Student: Which surface of the target does the binder cover?

Tutor: The target is a HicA family toxin-antitoxin protein from Streptococcaceae. The binder, a nanobody, covers a loop, the strands beside it and part of a helix near the C-terminus.

Student: Here are the sequences, each numbered sequentially from its first residue.

Target: MGKEKELQKIKDNPKSVTPERLESLCKKYGFMWKQGTNHSITSHALLEESYPIPRHKPIKPVYVKKVIKMIEKVIELEEGLSDER

Starting nanobody: QVKLEESGGGSVQTGGSLRLTCAASGRTRSIISMGWFRQAPGKEREFVSGIAMRSPITGYADSVKGRFTISRDNAKNTVDLQMNSLKPEDTAIYYCAALKISAPFEDADEYSYWGQGTQVTVSS

Predicted complex (target, then binder):
Amino acid sequence: MGKEKELQKIKDNPKSVTPERLESLCKKYGFMWKQGTNHSITSHALLEESYPIPRHKPIKPVYVKKVIKMIEKVIELEEGLSDER
Amino acid sequence: QVKLEESGGGSVQTGGSLRLTCAASGRTRSIISMGWFRQAPGKEREFVSGIAMRSPITGYADSVKGRFTISRDNAKNTVDLQMNSLKPEDTAIYYCAALKISAPFEDADEYSYWGQGTQVTVSS
């Protein structure tokens, strides 16, 4: 499935998102994903801060929505970098 | 285009330290991340460390975490790898590489530019 379609599906229904599904989406957008004991930590080279996500299954929607906003910020920042080429 | 030049390699004894520098020149404004990879004879190239050029994010392979520190100087367009507590298994050619796209630091196939490599040899 293309990453744009998967992003939209998760935006439309954040309540049943597994950690594995969110990790897969993040990696398609170039995020690093590191699994710790109680949290996974995701980060991206264009973003100032990493974000910890509790390992519970399913992921609470508040964390899913935050990650979606981070992905959308990356898309916006990448568009700005295209103009610097 | 982008040119990468590594320096600082050499020979040290177990427990020693070396500092590698990667100097980037050319159209460097498009670089999102820089990485260090290494390859020992007869082995596959492996990720060592990565650093974002536009944020404070860094990453390390588990085998070097706590011993190696990556840093950057955007004014000089350089990235350094401080290597402490060196072991014989750190012996390899070390390569600097640059990412122009969003990708995890460890994804070697996504890097567009590579340096020529610098030899690090750690003796017993």

How is each candidate judged?

Tutor: Against the best design so far. The structures, and every verdict on whether binding rises, falls or holds, are computed rather than measured.

Student: Does S33D, in the binder's CDR1, sacrifice binding strength?

Tutor: Yes, predicted strength drops sharply. S33 only grazes the target's A45, and with aspartate the complex cannot be modelled reliably. A charge may be hard to accommodate beside that nonpolar methyl group. The starting design stays.

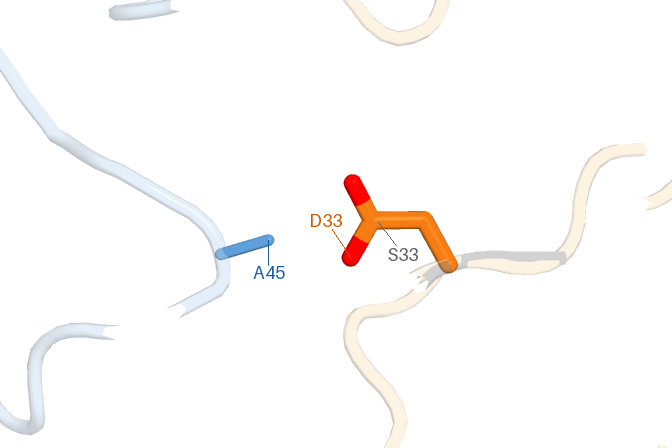
S33D near the target's A45, overlaid on the earlier pose, with the old side chain gray, the new one orange and target residues blue. The close-ups each come from a single predicted structure, whose polar contacts are dashed; the text follows the consensus of the predictions, so the two can differ.

Student: How does A52V, in CDR2, alter the way the binder recognises the target?

Tutor: Predicted recognition becomes much worse. The binder's A52 rests against the target's A45, and with valine no dependable binding arrangement emerges. Two alanines can approach closely, so valine's extra methyl groups probably crowd the spot. Alanine stays.

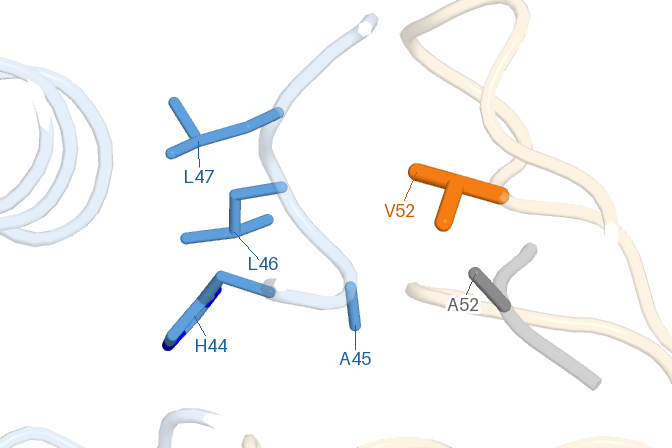
A52V with the target's H44, A45, L46 and L47.

Student: What happens to binding in the S55T variant, also in CDR2?

Tutor: It is predicted to go up. S55 hydrogen bonds to the backbone of the target's A45 and L47. Threonine keeps the bond to A45 and gives up the other, but nestles against A45, L46, L47 and E48. It retains a hydroxyl while adding a methyl, and the closer fit along the loop plausibly outweighs the lost bond. This becomes the best design so far.

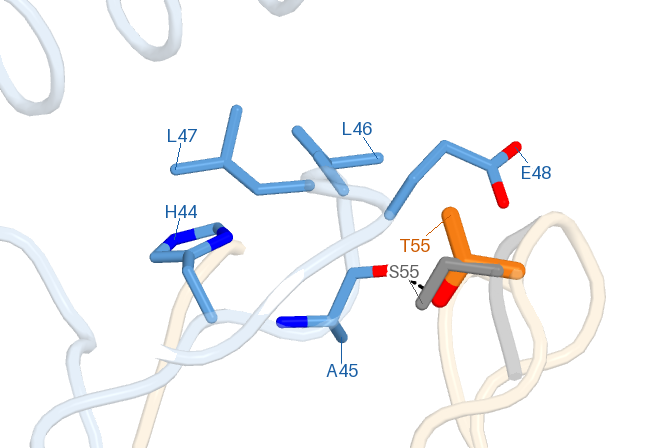
S55T with the target's loop from H44 to E48.

Student: How would you characterise the impact of T55R with S102V, in CDR3, on the bound state?

Tutor: The modelled bound state is greatly destabilised, and the binder's placement becomes uncertain. Arginine is much longer than the threonine fitted against the target loop, while valine lacks the hydroxyl that S102 offers for hydrogen bonds to the target's H44 and E78. Either could be responsible, and neither is kept.

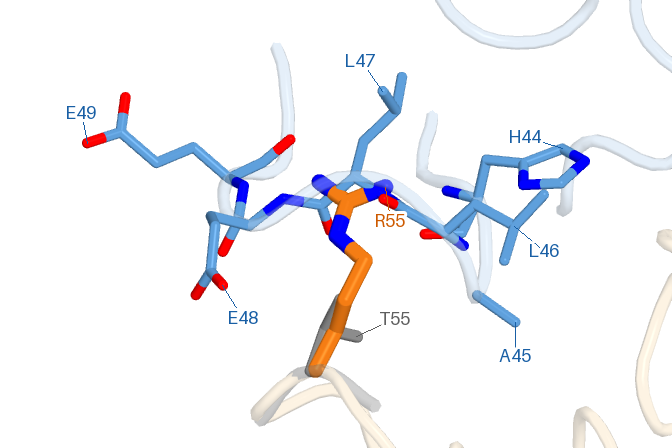
T55R overlaid on the earlier pose, with the target's loop from H44 to E49.

Student: Is the R54Y variant, in CDR2, predicted to bind the target more strongly?

Tutor: No, it is predicted to bind more weakly. R54 lies against L81 on the target's helix and forms a salt bridge with E84. Tyrosine still reaches L81 but has no positive charge for E84, and the binder's P56 also loses contact with the target's E48. Nonpolar contact alone seems insufficient here, so arginine stays.

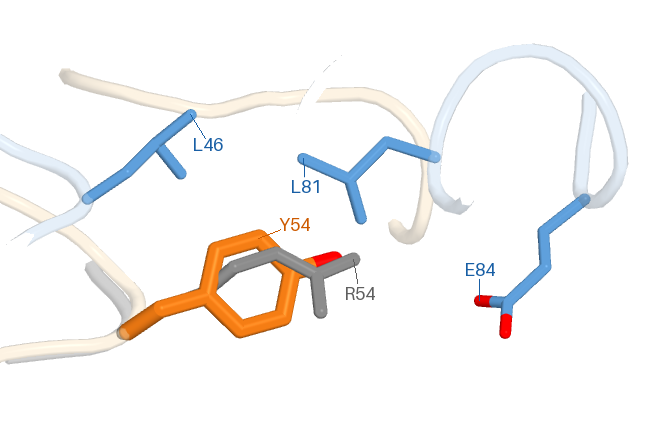
R54Y with the target's L46, L81 and E84.

Student: Where does I57N, in CDR2, stand relative to the best design so far?

Tutor: Behind it in predicted binding. I57 leans on the target's strand residue S43. Asparagine instead hydrogen bonds to the backbone of the target's H44 and L47, and the binder's P56 again parts from E48. A polar group must shed water to make such bonds, so they may not repay the lost packing. Isoleucine stays.

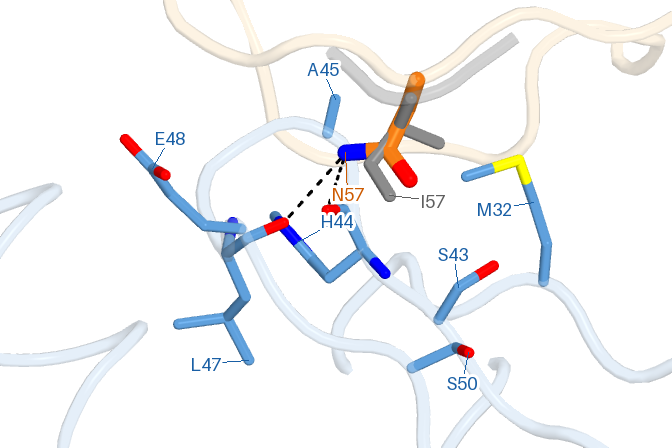
I57N with target residues including S43, H44 and L47.

Student: Does S30P in CDR1, together with E110K in CDR3, sacrifice binding strength?

Tutor: No, predicted strength improves. The binder's S30 only brushes the target's R85, P30 has no persistent contact, and position 110 has none before or after, so contacts do not explain the gain. Proline might stiffen CDR1, or lysine might suit the glutamate-rich surface from a distance, but neither mutation can take the credit alone. Both join S55T in the best design so far.

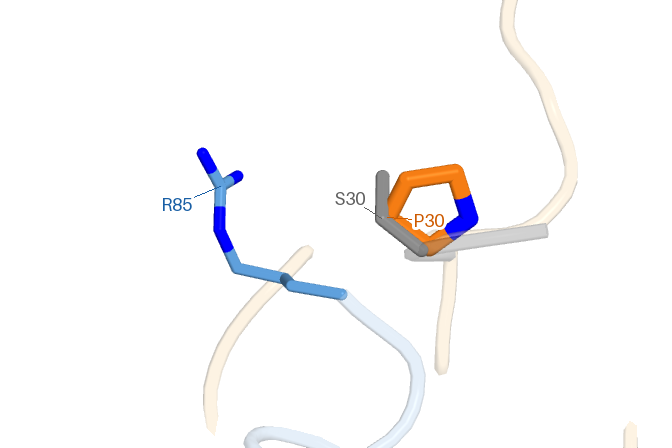
S30P with the target's R85.

Student: How do I57L and L99R, the latter in CDR3, alter recognition?

Tutor: Predicted recognition worsens greatly. L57 keeps contact with the target's S43 and adds M32, which R99 also skims, whereas L99 has no lasting contact. The binder's P30 now meets R85. However, the binder's P56 loses E48, its S102 loses the hydrogen bond to E78, and its framework D62 loses a salt bridge with the target's K34, which now has the like-charged binder residue K65 nearby. The whole binder may have shifted, though the blame cannot be divided. Both mutations are dropped.

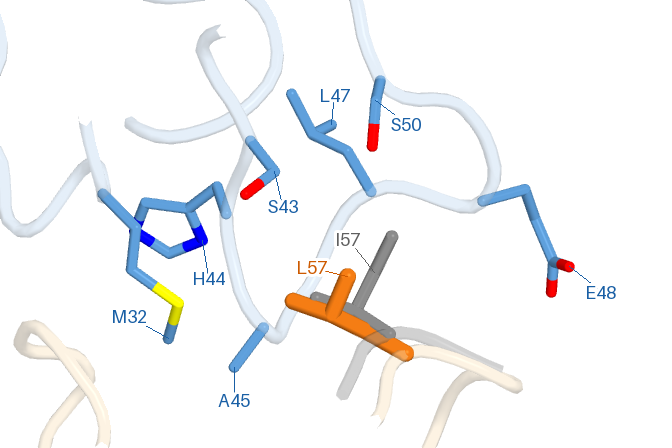
I57L with target residues including M32 and S43.

Student: What happens to binding with F105S, in CDR3?

Tutor: It is expected to fall steeply. The ring of F105 lies against the target's M32, a favourable pairing of an aromatic group with methionine. Small, polar serine cannot cover that surface, which may be why the prediction finds no trustworthy complex. Phenylalanine stays.

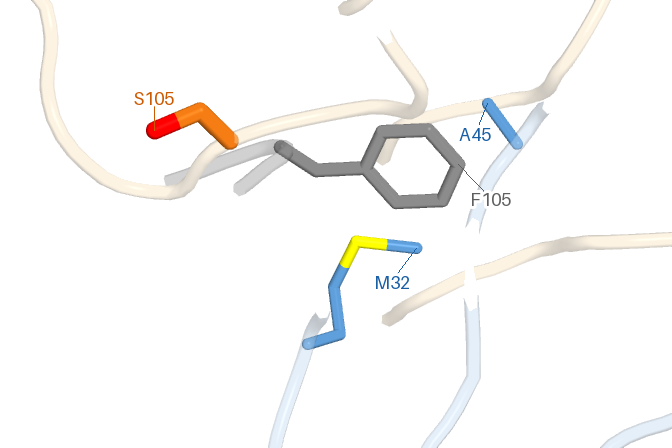
F105S overlaid on the earlier pose, with the target's M32 and A45.

Student: What is the impact of I32L, in CDR1, on the bound state?

Tutor: The modelled bound state is essentially unaltered. Isoleucine and leucine both sit against the target's L46 and L81, a hydrophobic patch shared by the loop and helix. It appears to accept either shape of this equally sized side chain. With no clear gain, I32 remains.

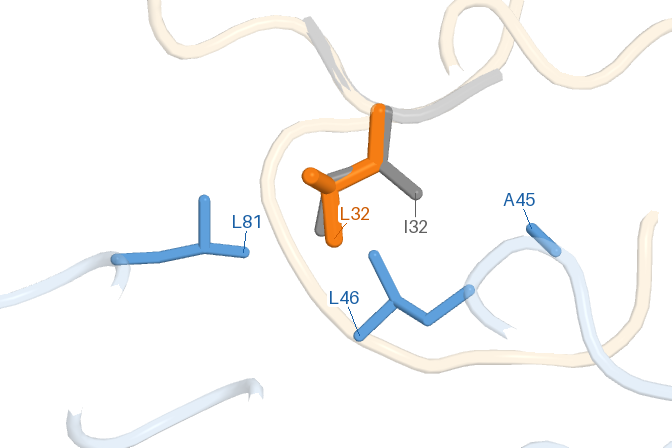
I32L with the target's A45, L46 and L81.

Student: Is the A103R variant, in CDR3, predicted to bind more strongly?

Tutor: No, it is predicted to bind far more weakly. A103 lightly touches the target's G30 and M32. Arginine keeps only the faint contact with G30, and the binder's K65 ends up near the target's K34, both positive. These changes hardly explain so large a drop, though a bulky charge with no partner may disturb CDR3. Alanine stays.

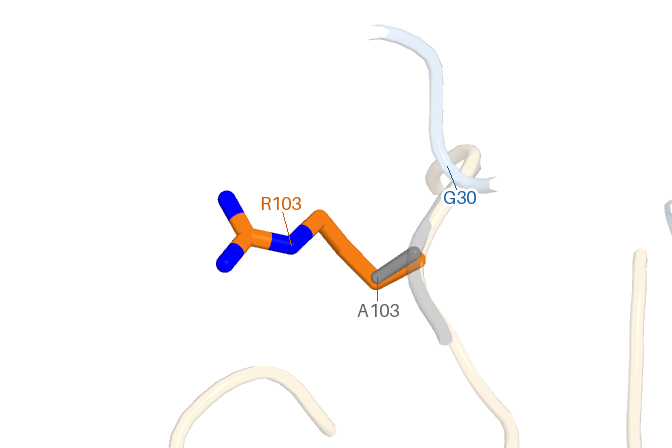
A103R with the target's G30.

Student: Where does I32V with P56L, in CDR2, stand against the best design so far?

Tutor: Far behind in the prediction, with no reliable placement on the target. Valine has less reach toward the target's L46 and L81, while leucine replaces the rigid proline that rests on E48 and may shape CDR2. The effects cannot be separated, and neither mutation carries forward.

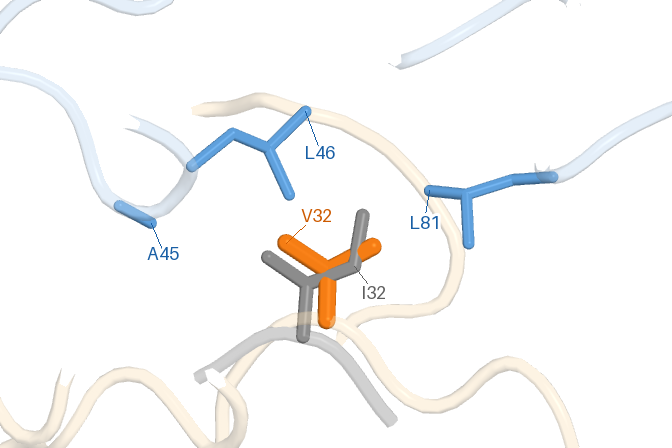
I32V with the target's A45, L46 and L81.

Student: Does S33H sacrifice binding strength?

Tutor: Yes, predicted strength falls. Histidine presses against the target's A45, which serine only grazes, and the binder's P30 gains contact with R85, but its K65 comes close to the like-charged K34. More contact is not necessarily better. Taken with S33D, this suggests that the position prefers something small and neutral, so serine stays.

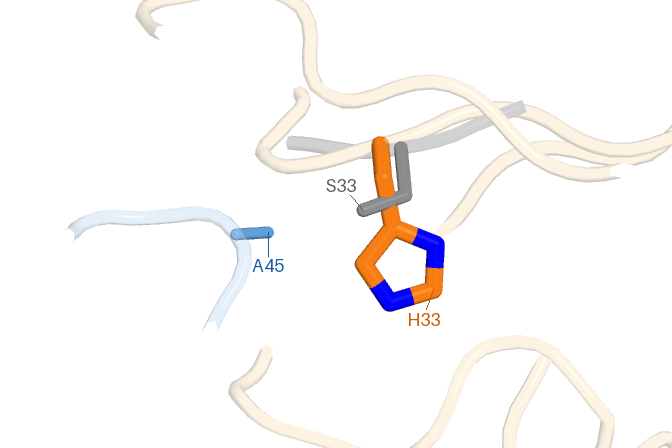
S33H with the target's A45.

Student: How does S33E with I57T alter recognition?

Tutor: Predicted recognition is far worse, and the model cannot settle on a complex. Glutamate puts a negative charge where serine approaches the target's A45, echoing S33D, while threonine offers less nonpolar surface to S43 than isoleucine. Either or both could matter, and both are discarded.

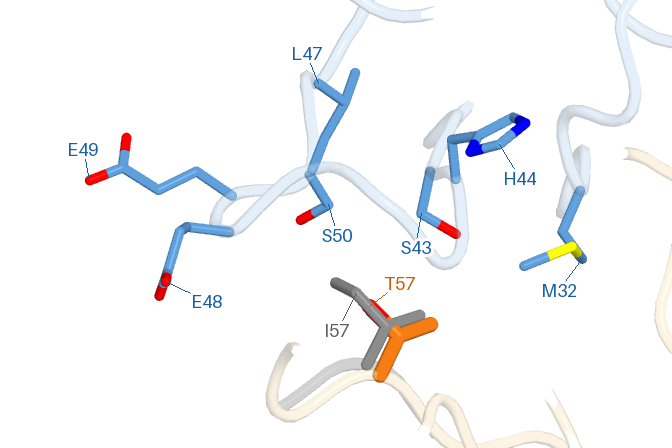
I57T with target residues including M32, S43 and H44.

Student: What happens to binding with S102T and P104L, both in CDR3?

Tutor: It is predicted to go down sharply, leaving the binding arrangement in doubt. Threonine keeps a hydroxyl, but its methyl might disturb the hydrogen bonds that S102 makes to the target's H44 and E78. Leucine replaces a compact proline lying against the target's G30 and may loosen the loop. Neither is singled out, and neither is kept.

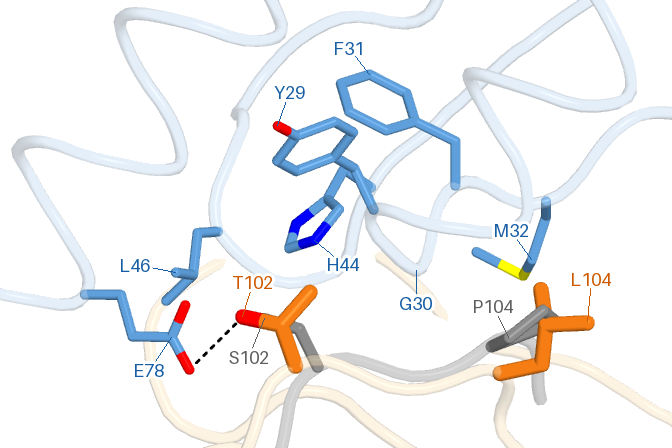
S102T and P104L with target residues including G30, H44 and E78.

Student: How do R27N, in CDR1, and I57Y affect the bound state?

Tutor: The modelled bound state is strongly destabilised. The binder's R27 sits near the target's R85, a likely repulsion, whereas N27 just brushes E84. Y57 trades S43 for the target's M32 and A45. The binder's R29 gains a hydrogen bond to the backbone of G80, and S102 gains packing against H44 and a backbone hydrogen bond to E78. Yet the binder's R54 and D62 lose their salt bridges to E84 and K34, and P104 leaves G30. Those losses seem to dominate, whichever mutation causes them, and both mutations are dropped.

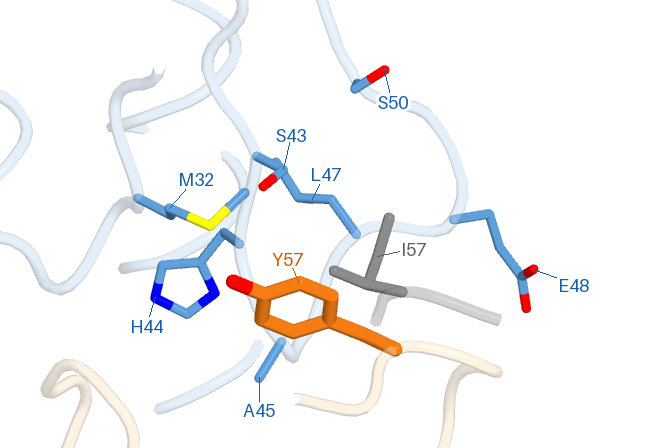
I57Y with target residues including M32, S43 and A45.

Student: Which design is best overall?

Tutor: The one carrying S30P, S55T and E110K. Its interface is modelled with confidence, and it is predicted to bind far better than the starting nanobody.

Final sequence: QVKLEESGGGSVQTGGSLRLTCAASGRTRPIISMGWFRQAPGKEREFVSGIAMRTPITGYADSVKGRFTISRDNAKNTVDLQMNSLKPEDTAIYYCAALKISAPFEDADKYSYWGQGTQVTVSS

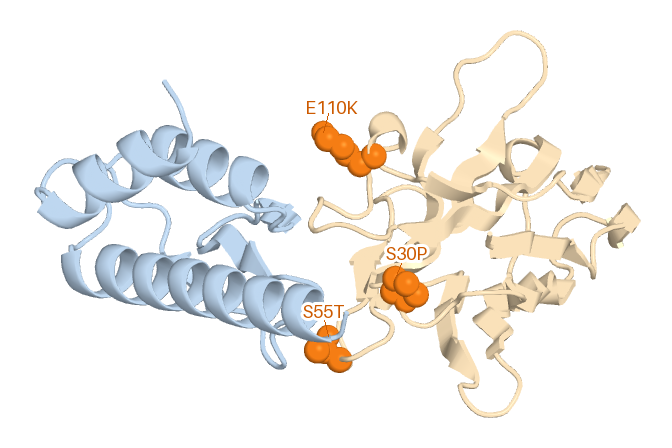
The final complex, with the target pale blue, the binder pale orange and the side chains at S30P, S55T and E110K as orange spheres.

Student: So what does this target want from a binder?

Tutor: The predictions favor a close fit along the target's loop from H44 to E48. On the binder, that means small alanine at 52, threonine at 55 for a backbone hydrogen bond plus packing, and isoleucine at 57 beside S43, with small, neutral serine at 33. The target's L46 and L81 suit isoleucine or leucine at binder position 32, its M32 suits phenylalanine at 105, and its E84 suits arginine at 54.

The favored design also keeps binder D62 paired with the target's K34, S102 bonded to H44 and E78, and prolines at 56 and 104, though none of these is changed alone. P30 and K110 are supported only as a pair. The predictions argue against extra bulk or charge at binder positions 33 and 103, a larger residue at 52, and new contacts that come at the cost of existing packing and salt bridges.